The starting design was a nanobody (VHH) modelled in complex with a DUF1508 domain-containing protein from Streptomyces. All structures and binding outcomes described here were computed, and none was tested by experiment.

Target sequence: MTVTKDVDGADGGERPDTSGARCRIDVDADGAYSWRVVAQNGRVVAVSARPYGEYGHCRSAFETLCRDHAELAGAVQHTAGGNGWMWLLRDAAGGVVAVSARPYERHSTCRAAWQRFRALLTDMVEVTGSCP

Starting nanobody sequence: QVQLQESGGGLVQAGGSLRLSCAASGSDIILYIMGWYRQAPGKQRELVAHSDLGGGTKYADSVKGRFTISRDNAKNTVYLQMNSLKPEDTAVYYCNAKDESSSPGIRDYWGQGTQVTVSS

The two are predicted to dock like this:
């Protein structure tokens, strides 16, 4: 499915396009695994807040996020440089499990991005049920 | 793109303390998993501590309770407080920033390193 670019500005009014979005799990040279959600255009939109020692733990963490995201608490925080906002998601124990991949210029845009990400997770569960 | 400069290394007697600093430029450290690694002569580089994107920390077993990683986001600087130093802590210490948002894979940025020597 081809995503049309001319209607998806900063508003939160349209359903996220999940046709090309996917989870990728990558490892660094130290053996640490991280999950990333990558949009169809190749942009990383969300990342795991912490690295994992094993692939299976990383995959399970993402699958749990997809299953339980409605129970997660979202927050928007100001970057230290004063030039942006980032969203983060916390589990019930207060641990941060996911963060936005980049800063946003405005608080409202960042909040809308958080809402779009949660909708994207719902669609990924309905279509695939897991990381590719 | 992010550039990292370590400082604070030196010679110290066993039982002493040092604080390493890693000043970052070109990007905000809040965007990175920040870490300290070390490499002793003839050994592989190993993780000492990291500070993740959510403020969580992790330490190598050999340094738990003695070393503390921290951030000062306003100064764009990461620290490693090293207490109760032992001769086996002797190594070059490197600052690292991991960009999980990079594509196609995770990109690592490294400082030049700072020598820590602990005499007995």
């Amino acid at each position: 499915m081809t995503v049309t670019k001319d209607v998806d500005g900063a508003d939160g009014g349209e359903r996220p396009d999940t046709s090309g979005a996917r989870c990728r799990i990558d490892v660094d040279a130290d053996g640490a695994y991280s999950w990333r959600v990558v949009a169809q255009n190749g942009r990383v939109v969300a990342v795991s807040a912490r690295p994992y020692g094993e692939y299976g733990h990383c995959r399970s963490a993402f699958e749990t996020l997809c299953r339980d995201h409605a129970e997660l608490a979202g927050a928007v925080q100001h970057t230290a440089g004063g030039n942006g906002w980032m969203w983060l998601l916390r589990d019930a124990a207060g641990g941060v499990v996911a963060v936005s991949a980049r800063p946003y210029e405005r608080h409202s845009t960042c909040r809308a991005a958080w809402q779009r990400f949660r909708a994207l997770l719902t669609d990924m569960v309905e279509v695939t049920g897991s990381c590719p | 793109q992010v550039q990292l400069q370590e400082s604070g290394g030196g010679l110290v007697q066993a039982g002493g303390s040092l604080r390493l600093s890693c000043a970052a430029s070109g990007s905000d450290i809040i965007l990175y998993i920040m870490g300290w690694y070390r490499q002793a002569p003839g050994k592989q580089r190993e993780l000492v501590a990291h500070s993740d994107l959510g403020g969580g920390t992790k330490y190598a077993d050999s340094v738990k309770g003695r070393f503390t990683i921290s951030r000062d986001n306003a100064k764009n600087t990461v620290y490693l407080q090293m207490n109760s130093l032992k001769p086996e802590d002797t190594a070059v210490y490197y600052c690292n920033a991991k960009d999980e948002s990079s594509s196609p894979g995770i990109r690592d940025y490294w400082g030049q390193g700072t020598q820590v020597t602990v005499s007995s």

Residues are numbered sequentially along each chain, not by an antibody numbering scheme. In CDR1 of the nanobody, Ile30 rested against target Thr79, Leu31 against Met86 and Pro103, and Ile33 against Pro51. CDR2 covered the target loop from Ala49 to Pro51, while CDR3 lay across the target strands bearing Asp26, Ser34, Arg36, Val47 and Ser48. Nanobody Lys98 formed salt bridges with target Asp28 and Asp30, and framework Tyr37 hydrogen-bonded to the latter. Each trial introduced a mutation into the baseline, the best design up to that point.

Trial 1 was G105Y, in CDR3, where the glycine made only glancing contact with target Arg36. Of the two, the baseline was predicted to be by far the better binder of the target. The variant could not be placed on the target with confidence, so no contacts could be assigned to the tyrosine. Glycine allows backbone angles and close approaches that other residues do not, and the loop may have needed either at this position.

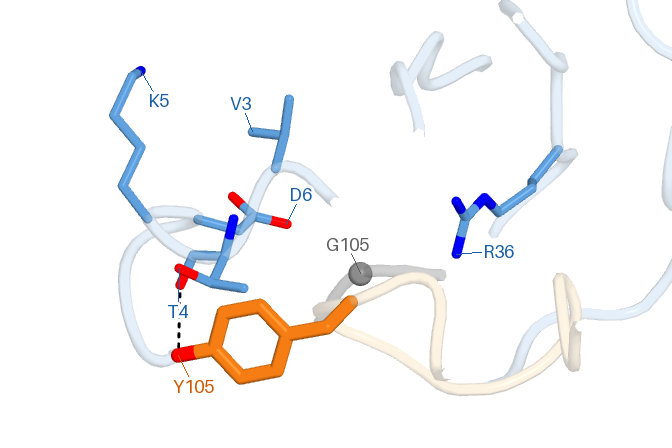
G105Y near target Lys5, Asp6 and Arg36, with the old side chain in gray, the new one in orange and target residues in blue. Here and below, any dashes link polar atoms that lie close in one sampled model; the discussion ignores those that don't recur across predictions.

Trial 2, D52F, replaced a CDR2 aspartate that lay against target Ala49 and Arg50. The variant's predicted affinity for the target was lower than that of the baseline. The phenylalanine touched Arg50 and Pro51 but not Ala49. Nanobody His50 also lost contact with Pro51, and nanobody Pro104 lost its backbone hydrogen bond to target Arg36. The ring was probably too bulky to sit where the short aspartate had, and it removed a negative charge beside an arginine.

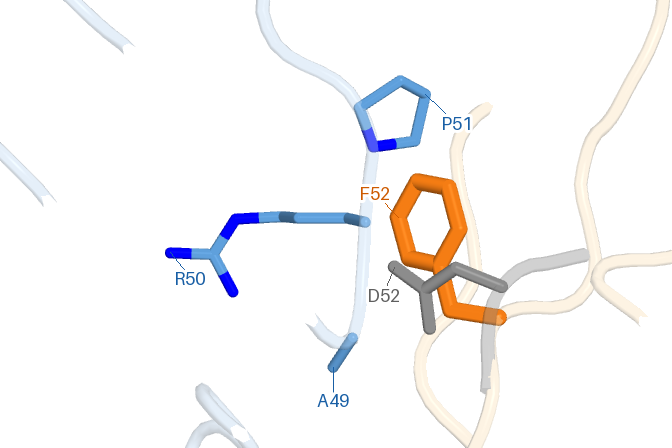
D52F beside target Ala49, Arg50 and Pro51.

Trial 3, S101M, changed a CDR3 serine in contact with target Val44 and Ala101. Modelling suggested that, upon this mutation, the nanobody lost much of its affinity for the target. No reliable binding arrangement emerged. Although these nonpolar neighbours might seem to suit methionine, the space between them may have admitted only a small side chain.

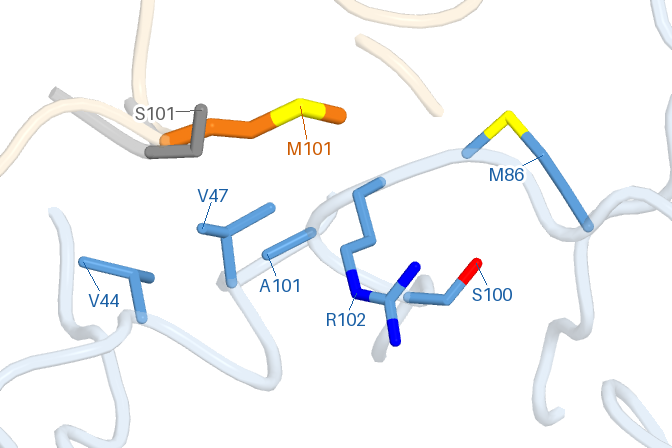
S101M among target Val44, Val47, Met86 and Ala101.

Trial 4 introduced E100R in CDR3. The glutamate hydrogen-bonded to target Ser34 and Ser48, lay against Ser34 and Val47, and bonded through its backbone to Arg36. Predicted affinity for the target improved, and the variant became the baseline. Arginine retained these interactions and added a hydrogen bond to the backbone of target Ser48, although the bond from nanobody Pro104 to Arg36 was lost. Arginine is longer than glutamate and can donate hydrogen bonds to backbone carbonyls as well as serine hydroxyls, which plausibly explained the gain.

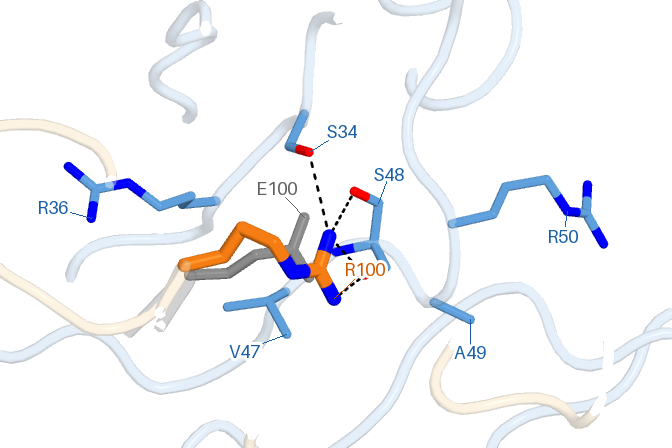
E100R with target Ser34, Arg36, Val47 and Ser48.

Trial 5, D28I, altered a CDR1 aspartate that only grazed target Thr79, Ala80 and Gly81. Between the baseline and this variant, the better predicted binder was the variant, and D28I was carried forward alongside E100R. The isoleucine settled against Thr79, and the backbone bond between nanobody Pro104 and target Arg36 returned. This uncharged loop offered an aspartate no salt bridge, whereas a branched nonpolar side chain could meet the threonine methyl group, probably at a lower cost in displaced water.

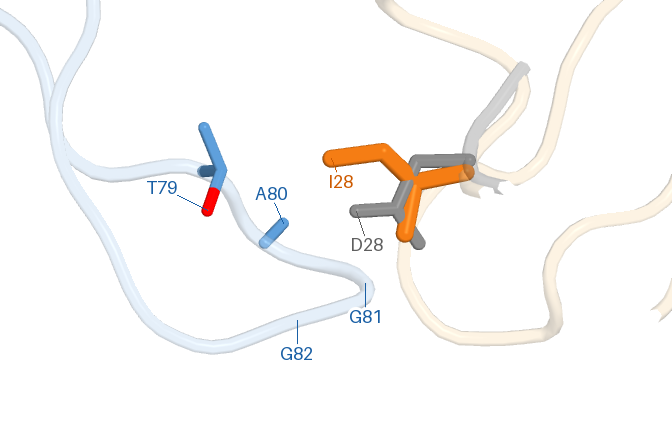
D28I beside target Thr79, Ala80 and Gly81.

Trial 6 was L53F, in CDR2. The leucine contacted target Ala49 and Val99 and shared a backbone-to-backbone hydrogen bond with Ala49. Relative to the baseline, the variant had lower computed affinity. The phenylalanine reached target Leu88, Val96 and Val99 but gave up both the contact and the hydrogen bond with Ala49. Nanobody Arg100 gained contact with Val47 while losing its hydrogen bonds to Ser34, Ser48 and the Arg50 backbone. The larger ring seemed to enter the hydrophobic patch at the price of shifting the nanobody away from its polar partners.

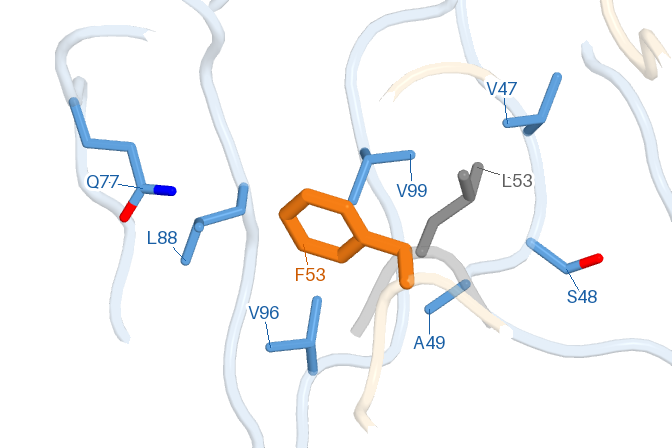
L53F with target Ala49, Leu88, Val96 and Val99.

Trial 7, I106D, replaced a CDR3 isoleucine that lay across target Asp26 and Asp28. Upon this mutation, the modelled nanobody lost a great deal of affinity for the target. The prediction did not settle on a trustworthy complex. The mutation removed a nonpolar surface and placed a negative charge next to acidic residues, and either change could have been responsible.

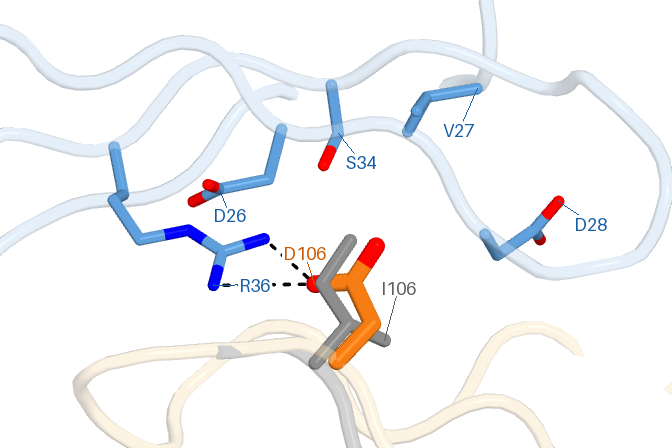
I106D near target Asp26, Val27 and Asp28.

Trial 8, I106S, exchanged the same isoleucine over target Asp26 and Asp28 for a small, neutral residue. Predicted affinity for the target worsened sharply. Here too, the position of the nanobody on the target was uncertain. Because serine carries no charge, repulsion could not account for both results at this position. The likelier common cause was loss of the isoleucine's nonpolar bulk, which may have covered the target strand or supported the shape of CDR3.

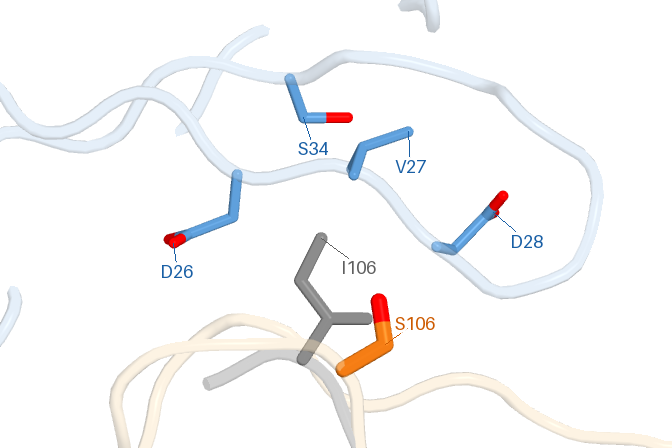
I106S near target Asp26, Asp28 and Ser34.

Trial 9, L53S, returned to the CDR2 leucine that touched target Ala49 and Val99. Of the two designs, the baseline was expected to bind the target better. The serine kept the backbone bond to Ala49 and still touched Val99, but it no longer nestled against Ala49. Nanobody Ile28 gained contact with target Pro103 and nanobody Arg100 with Val47, yet Arg100 lost its hydrogen bonds to Ser34, Ser48 and the Ala49 backbone. A larger and a smaller residue had thus disturbed the same region, suggesting that leucine's fit against Ala49 helped hold Arg100 in register.

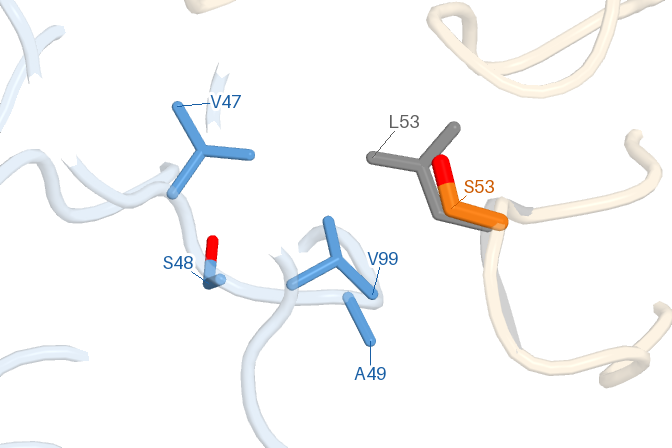
L53S beside target Ser48, Ala49 and Val99.

Trial 10 was S103G, at a CDR3 serine that only brushed target Arg24 and Gly42. The variant's predicted affinity was higher than the baseline's, and it became the new baseline, retaining E100R and D28I. The glycine formed a backbone hydrogen bond to target Arg36. Nanobody Ser101 gained a hydrogen bond to the backbone of target Ala101, and Arg100 gained contact with Val47. In exchange, Arg100 lost its bonds to the backbone of target Ala49 and Arg50, and nanobody His50 drew away from Pro51. Removing the side chain probably let the loop turn its backbone toward Arg36.

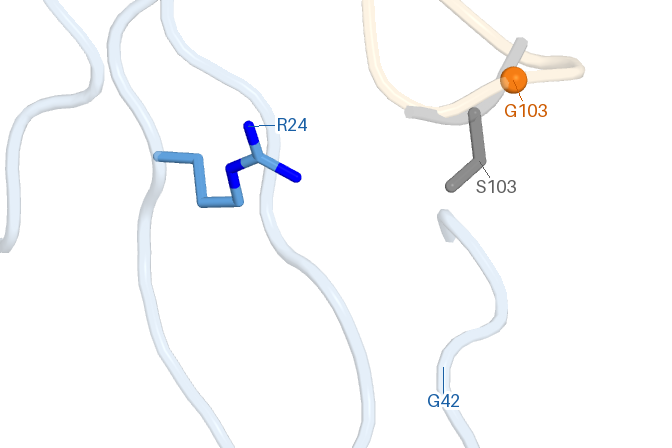
S103G near target Arg24 and Gly42.

Trial 11, H50N, changed a CDR2 histidine that now made only marginal contact with target Pro51. Modelling suggested that the nanobody retained about the same affinity for the target, and the baseline was kept. The asparagine had no consistent contact with the target. The histidine was apparently contributing little in this baseline, so a smaller polar residue made little difference.

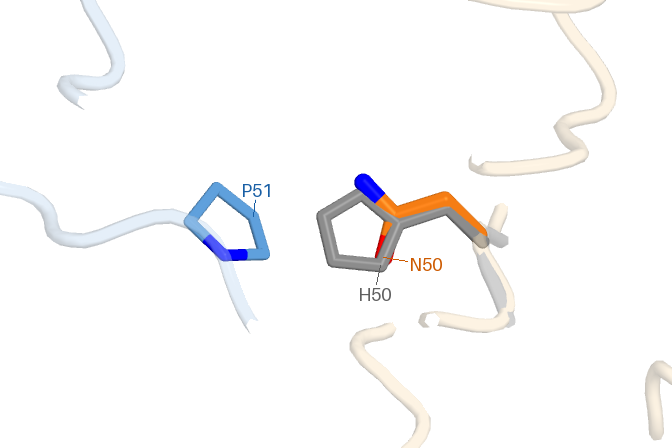
H50N near target Pro51.

Trial 12, G103F, replaced the CDR3 glycine whose backbone bonded to target Arg36. Computed affinity for the target worsened. The phenylalanine lay against target Arg24, Val38 and Val44, but the backbone bond at this position disappeared. Nanobody Pro104 lost its backbone bonds to Arg24 and Arg36, and Ser101 lost its bond to target Ala101. New hydrogen bonds from the nanobody Ser102 backbone to Arg36, and from Arg100 to the Arg50 backbone, did not compensate. With glycine outperforming both serine and phenylalanine, backbone conformation appeared to matter more here than side-chain contact.

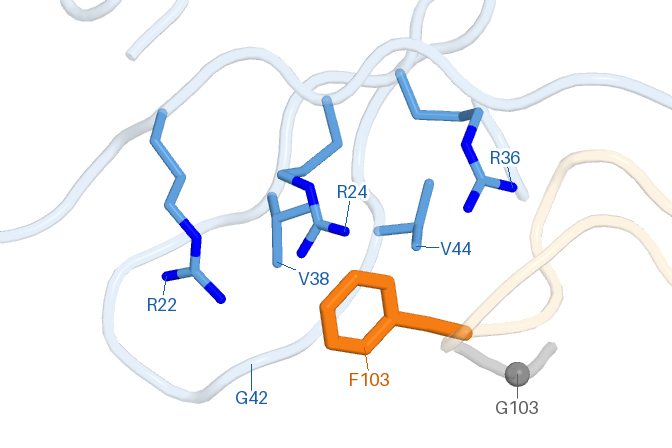
G103F with target Arg24, Arg36, Val38 and Val44.

Trial 13 introduced L31E in CDR1, where the leucine rested against target Met86, Arg102 and Pro103. The better predicted binder of the pair was the baseline. The glutamate formed a salt bridge with Arg102 and still touched Pro103, but contact with Met86 was lost. Elsewhere, nanobody Lys98 regained a salt bridge with target Asp28, while Leu53 lost its fit against Ala49. Salt bridges near solvent often give little net benefit, and these probably did not repay the lost hydrophobic contact.

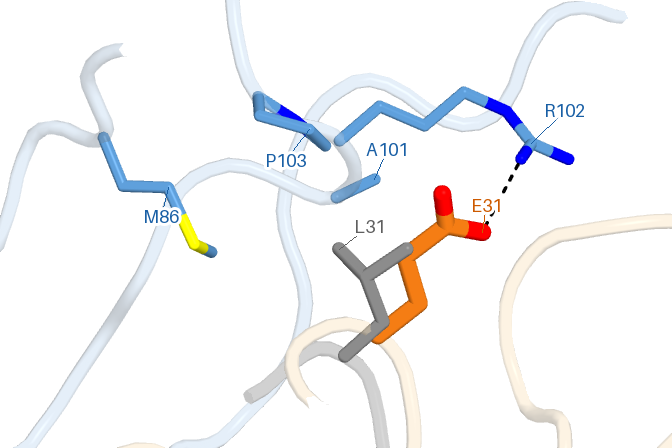
L31E with target Met86, Arg102 and Pro103.

Trial 14, I28G, removed the side chain of the CDR1 isoleucine, which in this baseline only skimmed target Thr79 and Pro103. Predicted affinity was lower for the variant than for the baseline. The glycine made no persistent target contact, although the salt bridge between nanobody Lys98 and target Asp28 again appeared. The contacts alone did not readily explain the loss. Since isoleucine was favored over both aspartate and glycine, it may have provided some nonpolar cover or steadied CDR1.

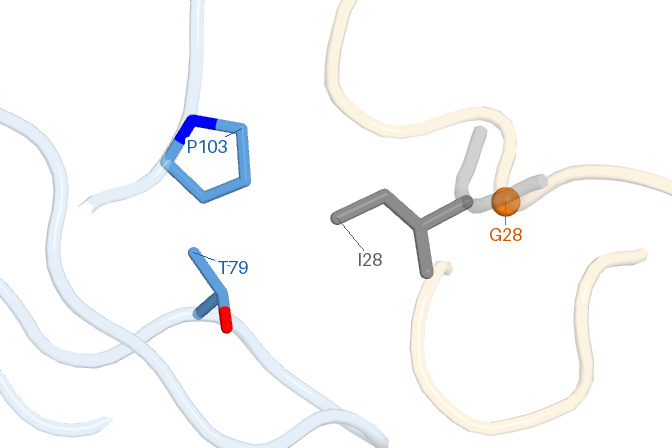
I28G near target Thr79 and Pro103.

Trial 15, D52E, lengthened the CDR2 aspartate that lay against target Ala49 and Arg50 while preserving its charge. According to the modelling, the nanobody lost affinity for the target. The glutamate touched Arg50 and formed a salt bridge with it, and nanobody Lys98 paired with target Asp28, but position 52 no longer contacted Ala49. Phenylalanine had lost the same contact, which suggested that the compact size of aspartate mattered more than an added charge pair.

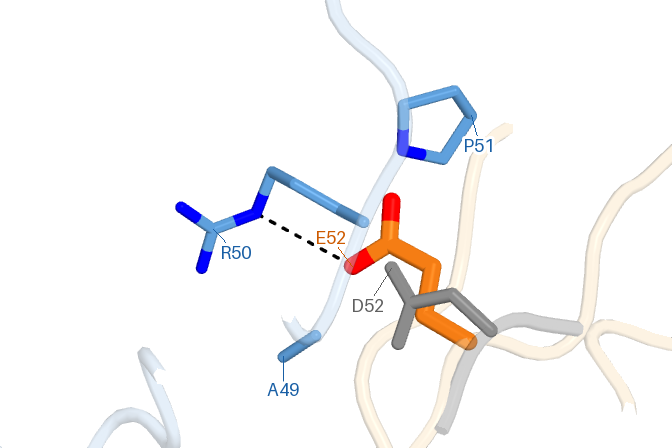
D52E beside target Ala49, Arg50 and Pro51.

The best design overall was D28I/E100R/S103G. Its interface was modelled with confidence, and it was predicted to bind far better than the starting nanobody.

Final nanobody sequence: QVQLQESGGGLVQAGGSLRLSCAASGSIIILYIMGWYRQAPGKQRELVAHSDLGGGTKYADSVKGRFTISRDNAKNTVYLQMNSLKPEDTAVYYCNAKDRSSGPGIRDYWGQGTQVTVSS

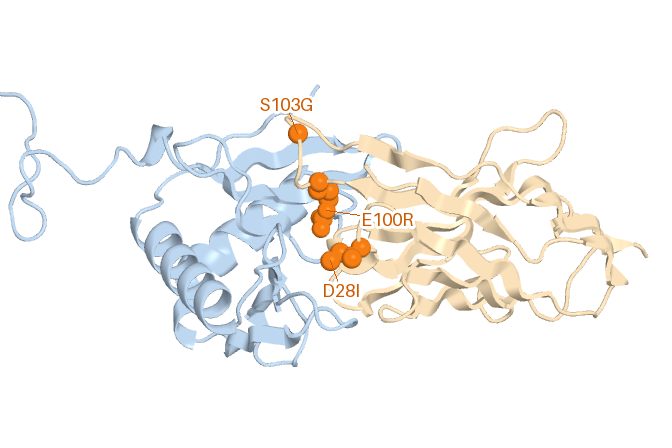
The final complex, with the target in pale blue, the nanobody in pale orange and the side chains that differ from the start as orange spheres.

Taken together, the predictions favored a CDR3 that fitted closely against the target strands. At nanobody position 100 they favored arginine, a long hydrogen-bond donor reaching target Ser34 and Ser48. They preferred small residues nearby, namely serine at 101 and glycine at 103 and 105, with the backbone of Gly103 and Pro104 engaging target Arg36 and that of Pro104 also reaching Arg24. Position 106 called for a nonpolar residue such as isoleucine, despite its acidic neighbours on the target.

In CDR1 and CDR2, the predictions favored medium-sized aliphatic side chains: Ile28 near target Thr79, Leu31 against Met86 and Pro103, and Leu53 against Ala49 and Val99. The short Asp52 was preferred beside target Ala49 and Arg50, whereas position 50 tolerated asparagine. Nanobody Ile30, Ile33, Tyr37 and Lys98 remained in the interface but were not varied. The predictions argued against bulky residues at nanobody positions 52, 53, 101, 103 and 105, against small polar residues at 53 and 106, and against salt bridges gained at the expense of an existing close fit.